# A Helical Minibinder Against a Putative Geobacter Nuclease

The target was a putative nuclease from Geobacter, possibly one domain of the full protein. Its site comprised a loop rich in proline and glycine, a second, more polar loop, and a helix bearing methionine, leucine and tryptophan.

Target sequence: MVKRGASIVAVLLTGLCYTPTNAHVVSAAGRDFAYTSTSGGRVTRVWDGDTVVITPPWGRSFTCRLYGIDAPETPGKGVPGQPHGAAAAAKLRKLVLGRDVAVKLTGERSYKRQIGIIMLDGVDVNQEMVRRGYAWAYVRYLRRPYVSDYLGAEQKARQARRGLWRDRNPMPPWEFRRMLRKWRR

Starting binder sequence: MDENEKTVKEQIKFFLKRGENKILKKLIKHYFKQYPDSKEFKKELKKELKNTKLEKFLKELEK

Predicted complex (target, then binder):
Amino acid sequence: MVKRGASIVAVLLTGLCYTPTNAHVVSAAGRDFAYTSTSGGRVTRVWDGDTVVITPPWGRSFTCRLYGIDAPETPGKGVPGQPHGAAAAAKLRKLVLGRDVAVKLTGERSYKRQIGIIMLDGVDVNQEMVRRGYAWAYVRYLRRPYVSDYLGAEQKARQARRGLWRDRNPMPPWEFRRMLRKWRR
Amino acid sequence: MDENEKTVKEQIKFFLKRGENKILKKLIKHYFKQYPDSKEFKKELKKELKNTKLEKFLKELEK
């Protein structure tokens, strides 16, 4: 069982507070592989830059929230979106809509959404969205072994001023959502 | 017109209608920093914020 929650992941890198006897957890590689081997399907809908619907050939469609990334918000229900939100959604559609993908499920859920990494032709699509400047690496939720790759992809996008990084001071989507929650009607 | 600039203008107009001064200050500061050469919307903001608590804030940003 992999750990949920994000804010203490960076503290765990210090190695403080482990009890060795309680750490008989299933190997992450074994768990991730098992989920990947049982999950996949056609991307039949892209809601925004970090959320898709996957329809397996045998089974119910499910909504997948792209693990470890956060795309600028799109507008909805009379509420404004963020700059680059439409572009992120369009890029994700271009990459995956109508394609058969594999999904590495993390075992975590966000409400009714499963959380996973989309794999297409050997490419981590979640990371590709970050690398191209269409999404932020969402450090709060990133874990080993993905955290360094996703942060590196973001750093490269920032250095090359790709996509949203052409903005001088882009607002993170989690900050924008916090502002909206405080305002709520 | 740049779609991203349009989106930031829509954010500002949305909160203008709702009188959210804290959020407005952040968004207007962002707009002035991101789009320094866009004069038309800045004139519009001066007009709309005249005689409001944000008039002085807007003048400070243009220095």
């Amino acid at each position: 069982m992999v750990k949920r929650g994000a804010s203490i992941v960076a503290v765990l890198l210090t190695g403080l507070c482990y009890t060795p006897t309680n750490a008989h957890v299933v190997s992450a590689a074994g768990r991730d592989f098992a989920y990947t081997s049982t999950s996949g399907g056609r991307v039949t809908r892209v809601w925004d830059g970090d959320t898709v619907v996957i329809t397996p050939p045998w089974g119910r469609s499910f909504t997948c929230r792209l693990y470890g990334i956060d795309a600028p918000e799109t507008p909805g229900k009379g509420v404004p979106g963020q700059p680059h939100g439409a572009a992120a959604a369009a890029k994700l559609r271009k990459l995956v809509l109508g394609r058969d993908v594999a999904v590495k499920l993390t075992g975590e859920r966000s409400y009714k959404r499963q959380i996973g990494i989309i794999m297409l032709d050997g490419v981590d699509v979640n990371q590709e969205m970050v690398r191209r400047g269409y999404a932020w690496a969402y450090v709060r939720y990133l874990r080993r072994p993905y955290v360094s790759d996703y942060l590196g992809a973001e750093q490269k996008a920032r250095q090359a001023r790709r996509g949203l990084w052409r903005d001088r001071n882009p607002m993170p989507p989690w900050e924008f959502r916090r502002m909206l929650r405080k305002w709520r009607r | 017109m740049d779609e991203n600039e349009k989106t930031v203008k829509e954010q500002i107009k949305f909160f203008l209608k709702r009188g959210e001064n804290k959020i407005l200050k952040k968004l207007i500061k962002h707009y002035f920093k991101q789009y320094p050469d866009s004069k038309e919307f800045k004139k519009e903001l001066k007009k709309e914020l005249k005689n409001t608590k944000l008039e002085k804030f807007l003048k400070e940003l243009e220095k």

The 63-residue binder met the site mainly with its first two helices. Each variant was made from the best design so far, called the template, and compared with it. All structures and changes in binding were computed, and none was checked by measurement.

## The first helix and its neighbours

The first variant combined Asn4→Ala, Arg18→Leu and Glu20→His. Asn4 had rested against target Pro83 and His84, hydrogen-bonding to both the backbone and side chain of the histidine, while Arg18 and Glu20 lay against target Trp183. The variant ranked lower and could not be placed reliably. Alanine cannot make asparagine's side-chain bonds, but any of the edits could have contributed.

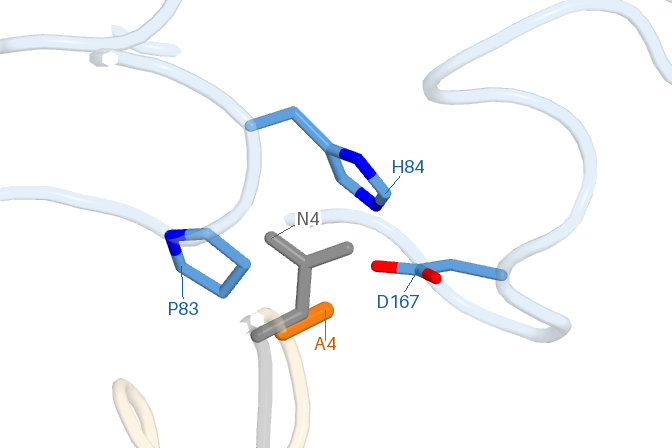
Asn4→Ala near target Pro83, His84 and Asp167, with the old side chain gray, the new one orange and target residues blue. Each close-up shows one of several predicted models, with close polar atoms joined by dashes; the text goes by what most predictions agree on, which may be fewer bonds.

Next, Asn4→His was paired with Phe14→Ile, replacing a first-helix ring that touched target Val79, Pro80 and Trp183. Predicted binding was greatly reduced, and the binding position was uncertain. Two contact points may have been disturbed at once.

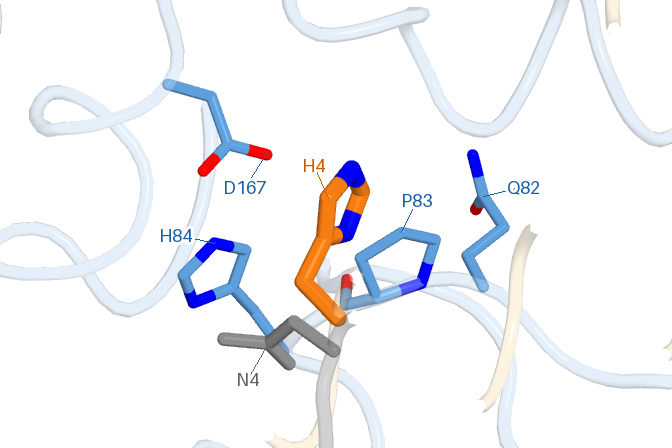
Asn4→His near target Gln82, Pro83, His84 and Asp167, with the variant laid onto the template's pose.

Val8→Ala and Leu27→Ala shortened two hydrophobic residues. Val8 had contacted target Pro83, and Leu27, in the second helix, had only grazed target Met171. The pair was predicted to be damaging and gave no dependable complex, perhaps because the methyl groups left nonpolar space unfilled.

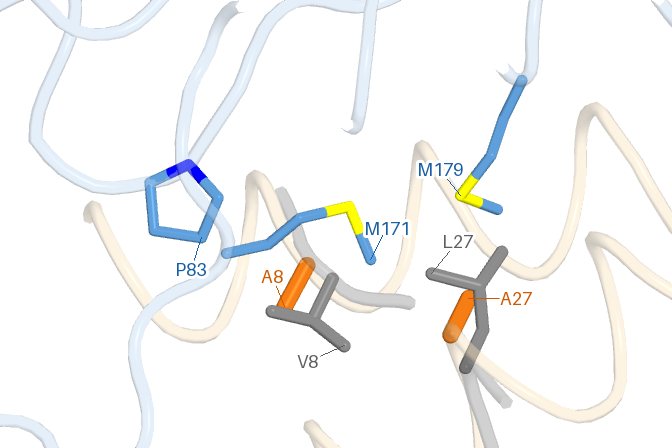
Val8→Ala and Leu27→Ala with target Pro83, Met171 and Met179.

Gln11→Ala came with Lys33→Asn and Lys56→Glu. Gln11 had touched target Pro80 and hydrogen-bonded to the Gly81 backbone. Lys33, in the second helix, brushed target Arg168 and Asn169, and Lys56, in the fourth, had no lasting contact. This variant ranked far higher and became the template.

Ala11 still touched Pro80, and Asn33 remained marginally against Arg168. Binder Thr7 reached target Gly81, Phe14 reached Leu180, and Glu20 formed a salt bridge with Lys182. Binder Phe15 left Trp183, and His30 lost its bond to the Asn169 backbone. A small residue at 11 may have let the helix settle closer, and removing Lys33 may have eased repulsion from Arg168, but the edits' shares were not separable.

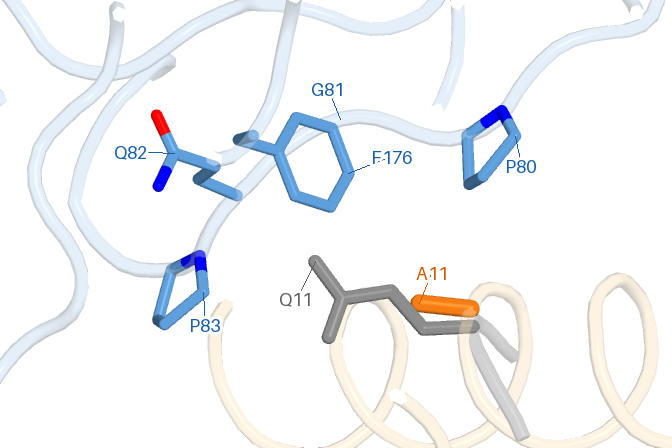
Gln11→Ala beside target Pro80, Gly81, Gln82, Pro83 and Phe176.

Asn4→His was then made alone, at the residue still bonded to target His84. Predicted binding fell sharply, and no trustworthy pose emerged. Although histidine can form hydrogen bonds, its larger ring probably could not reproduce the geometry of the amide.

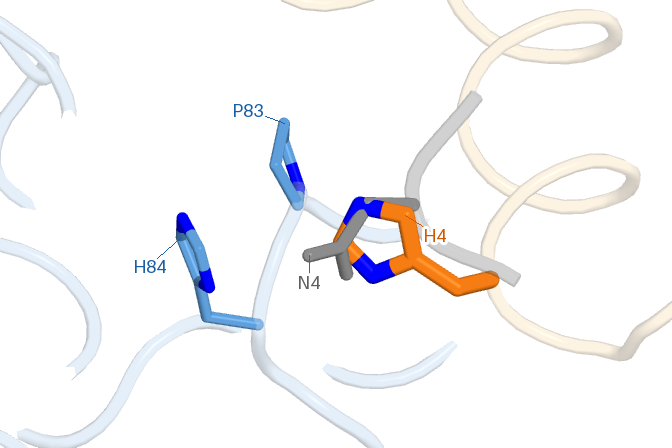
Asn4→His beside target Pro83 and His84.

Phe15→Val changed a first-helix residue lying against target Leu180. It was predicted to be severely damaging and left the binder's placement unresolved. Valine is also hydrophobic, but it likely lacked the reach and broad surface needed to meet the target helix.

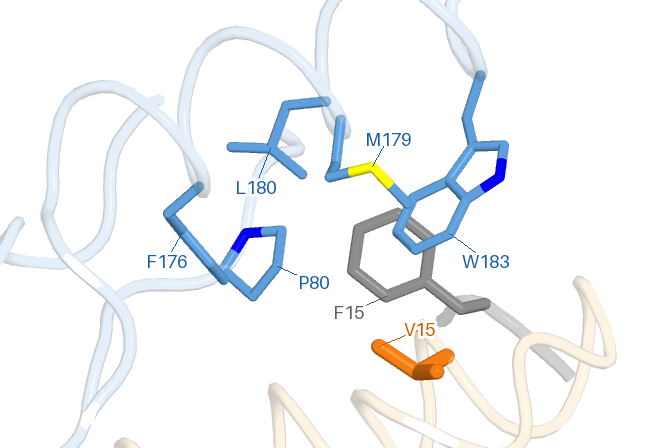
Phe15→Val with target Pro80, Phe176, Met179, Leu180 and Trp183.

Val8→Tyr, at the contact with target Pro83, accompanied Glu20→Lys. From the loop after the first helix, Glu20 had formed a salt bridge with target Lys182 and had touched and hydrogen-bonded to Trp183. The variant ranked much lower. Tyr8 kept Pro83 and added a hydrogen bond to target Asp167, whereas Lys20 retained only the contact with Trp183. Among other shifts, binder Thr7 left Gly81 and Phe14 left Leu180. Either a positive charge near Lys182 or the bulk of tyrosine could have been responsible.

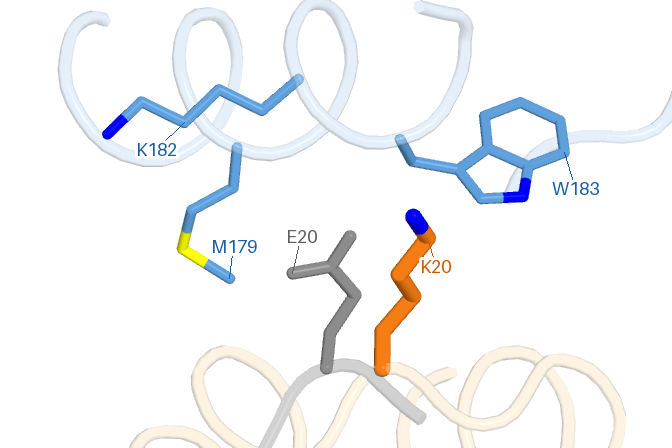
Glu20→Lys near target Met179, Lys182 and Trp183.

Val8→Ile added a single carbon at the same Pro83 contact. Predicted binding was essentially unchanged, and the template was kept. Ile8 still met the proline, and binder His30 gained a hydrogen bond to target Asp167. Either branched side chain apparently covered the proline ring adequately.

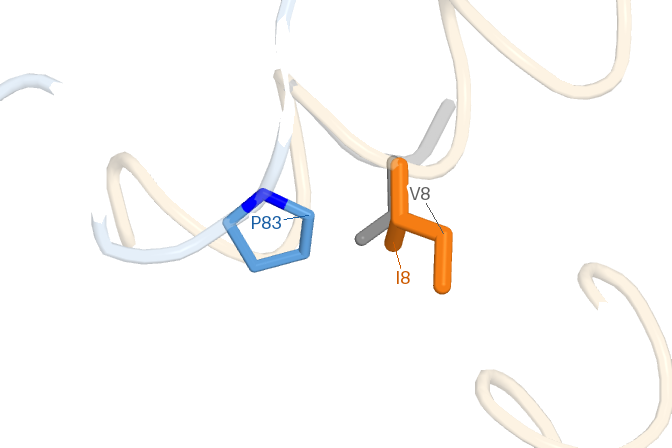
Val8→Ile beside target Pro83.

## The periphery and the Trp183 contact

Pro36→Lys altered a loop residue after the second helix that had no persistent target contact. It was predicted to be advantageous and was carried forward. Lys36 lay near target Arg168, a pairing of like charges that does not explain the gain. Elsewhere, binder Phe15 and Ile23 reached Trp183 and Leu27 reached Met179, while Ile23 left Met171 and Glu20 lost its salt bridge and hydrogen bond. Removing the rigid proline may have allowed the helices to reseat.

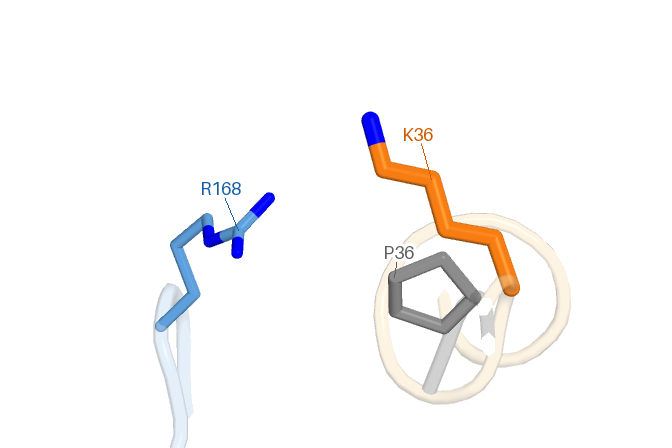
Pro36→Lys near target Arg168, with the old binder laid onto the new pose.

Leu24→Ala and Glu48→Gln affected second- and third-helix residues, neither in sustained contact with the target. Predicted binding improved, and both edits entered the template. The new residues also stayed clear of the target, and binder Ile23 lost its contact with Trp183. The contacts offered no explanation, though an effect within the binder's fold was possible.

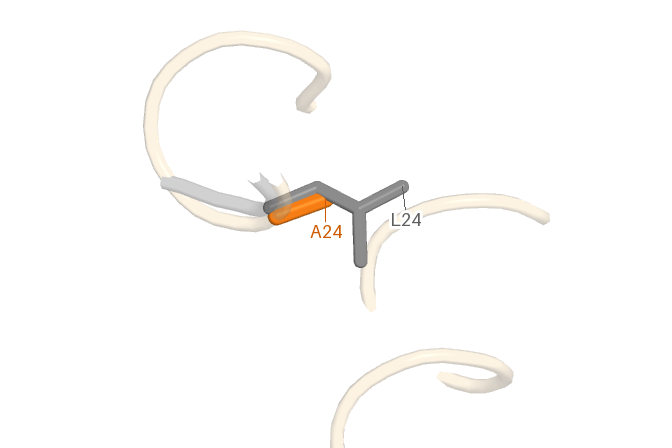
Leu24→Ala, with no target residue close enough to be drawn.

Phe14→Ile, Lys26→Val and Lys36→Trp were tried together. Phe14 had touched target Pro80 and Trp183, Lys26 in the second helix had touched Met179, and Lys36 now lay against Arg168. The combination ranked lower. Ile14 and Val26 kept their partners, but Trp36 made no stable contact. Binder Phe15 traded Met179 for Pro80, and Glu20 left Trp183. Isoleucine may have covered the target's two rings less fully, although the other edits could also account for the loss.

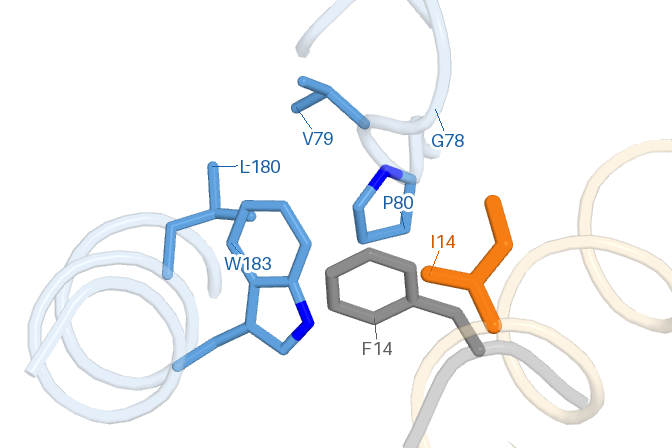
Phe14→Ile with target Gly78, Val79, Pro80, Leu180 and Trp183.

## The second helix and the Pro80–His84 loop

Asn33→Lys restored the original residue at a position now linked to target Arg168 by a backbone hydrogen bond. The edit was predicted to be tolerated, with no clear gain, and was not retained. Lys33 made no regular contact, and binder Lys36 no longer rested against Arg168. These contacts seemed dispensable, which suggested that Lys33→Asn had not driven the earlier large improvement.

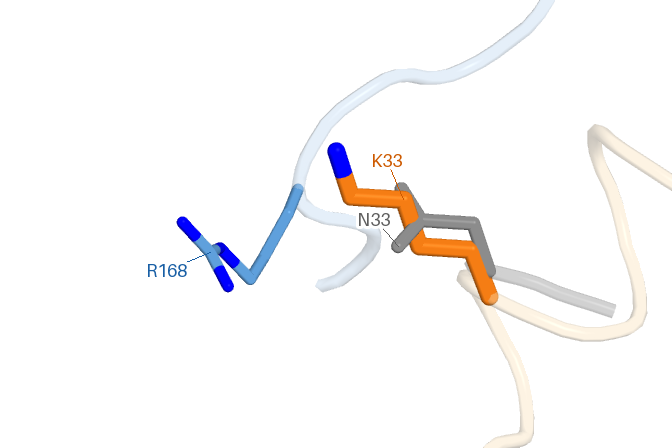
Asn33→Lys near target Arg168.

Glu20→Phe and Leu27→Lys replaced residues touching, respectively, target Trp183 and the pair Met171 and Met179. The variant ranked far below the template. Phe20 did not engage the target, although binder Arg18 and Asn21 gained contacts with Trp183. Lys27 still lay against both methionines, but binder Lys26 left Met179, His30 left Met171, and Gln34 lost its bond to the Arg168 backbone. A charge on this nonpolar patch may have unsettled the second helix, though neither edit was tested alone.

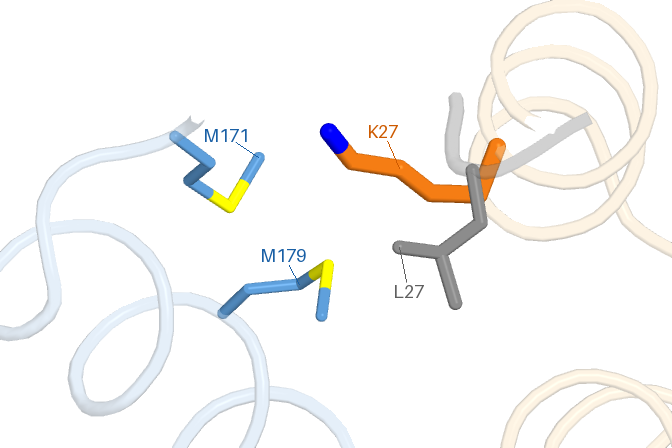
Leu27→Lys beside target Met171 and Met179.

Asn4→Thr and Phe14→Met revisited the bonds to target His84 and the contact with Pro80 and Trp183. Predicted binding was strongly reduced. Thr4 touched Pro83 and Asp167 and hydrogen-bonded to Asp167 and His84, but lost the bond to the His84 backbone. Met14 met Val79 and Pro80 but not Trp183, and binder Thr7 left Gly81. The new contacts apparently could not replace the backbone bond, the aromatic contact, or both.

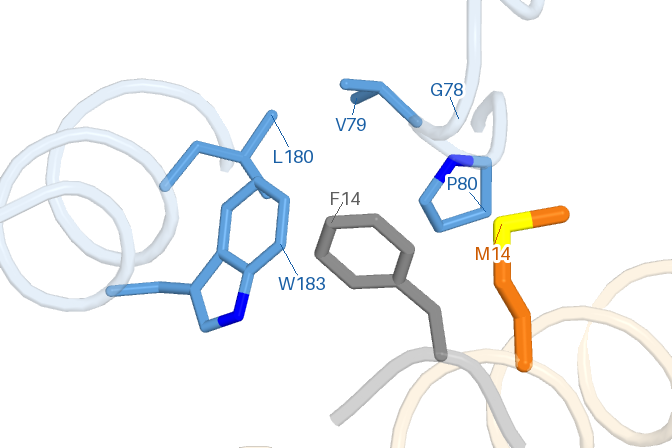
Phe14→Met with target Gly78, Val79, Pro80, Leu180 and Trp183.

Ile23→Met changed a second-helix residue adjoining target Met179. It ranked about level with the template and was not adopted. Met23 preserved the contact, and binder Lys26 gained a salt bridge with target Glu175. The position seemed to accept either hydrophobic shape.

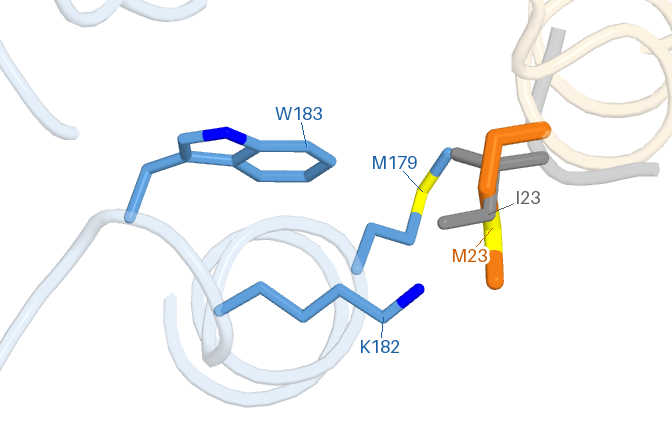
Ile23→Met near target Met179, Lys182 and Trp183.

## The assembled interface

The best design carried Gln11→Ala, Leu24→Ala, Lys33→Asn, Pro36→Lys, Glu48→Gln and Lys56→Glu. It ranked far higher than the start, and its interface was predicted with confidence.

Final binder sequence: MDENEKTVKEAIKFFLKRGENKIAKKLIKHYFNQYKDSKEFKKELKKQLKNTKLEEFLKELEK

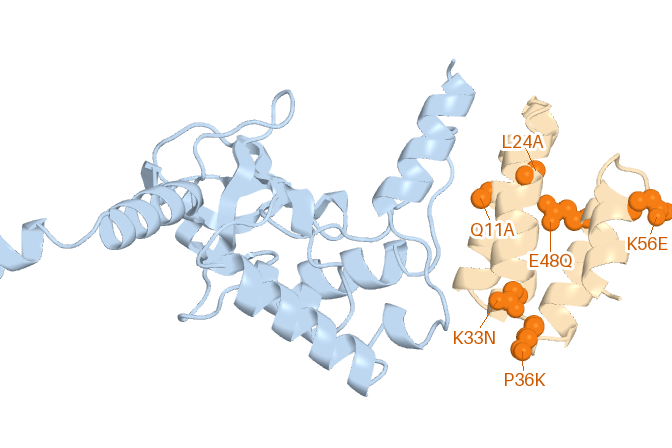
The final complex, with the target pale blue, the binder pale orange and side chains that differ from the start shown as orange spheres.

Along the target's Pro80–His84 loop, the predictions favored binder Asn4 bonded to His84, Thr7 against Gly81 to Pro83, and valine or isoleucine at 8. Alanine at 11 was part of the largest gain, though never isolated.

Against the target helix, they favored aromatic residues: Phe15 over Met179, Leu180 and Trp183, and, on less direct evidence, Phe14 between Pro80 and Trp183. Isoleucine or methionine at 23, together with Leu27, suited the methionine patch. Binder His30 and Gln34 bonded to the backbone of the target's polar loop but were never varied, and lysine was preferred to proline at 36.

The clearest edits to avoid were histidine at 4 and valine at 15. Replacing Phe14 or Glu20, or putting alanine or tyrosine at 8 or alanine or lysine at 27, also accompanied lower predicted binding, but only in combination with other edits.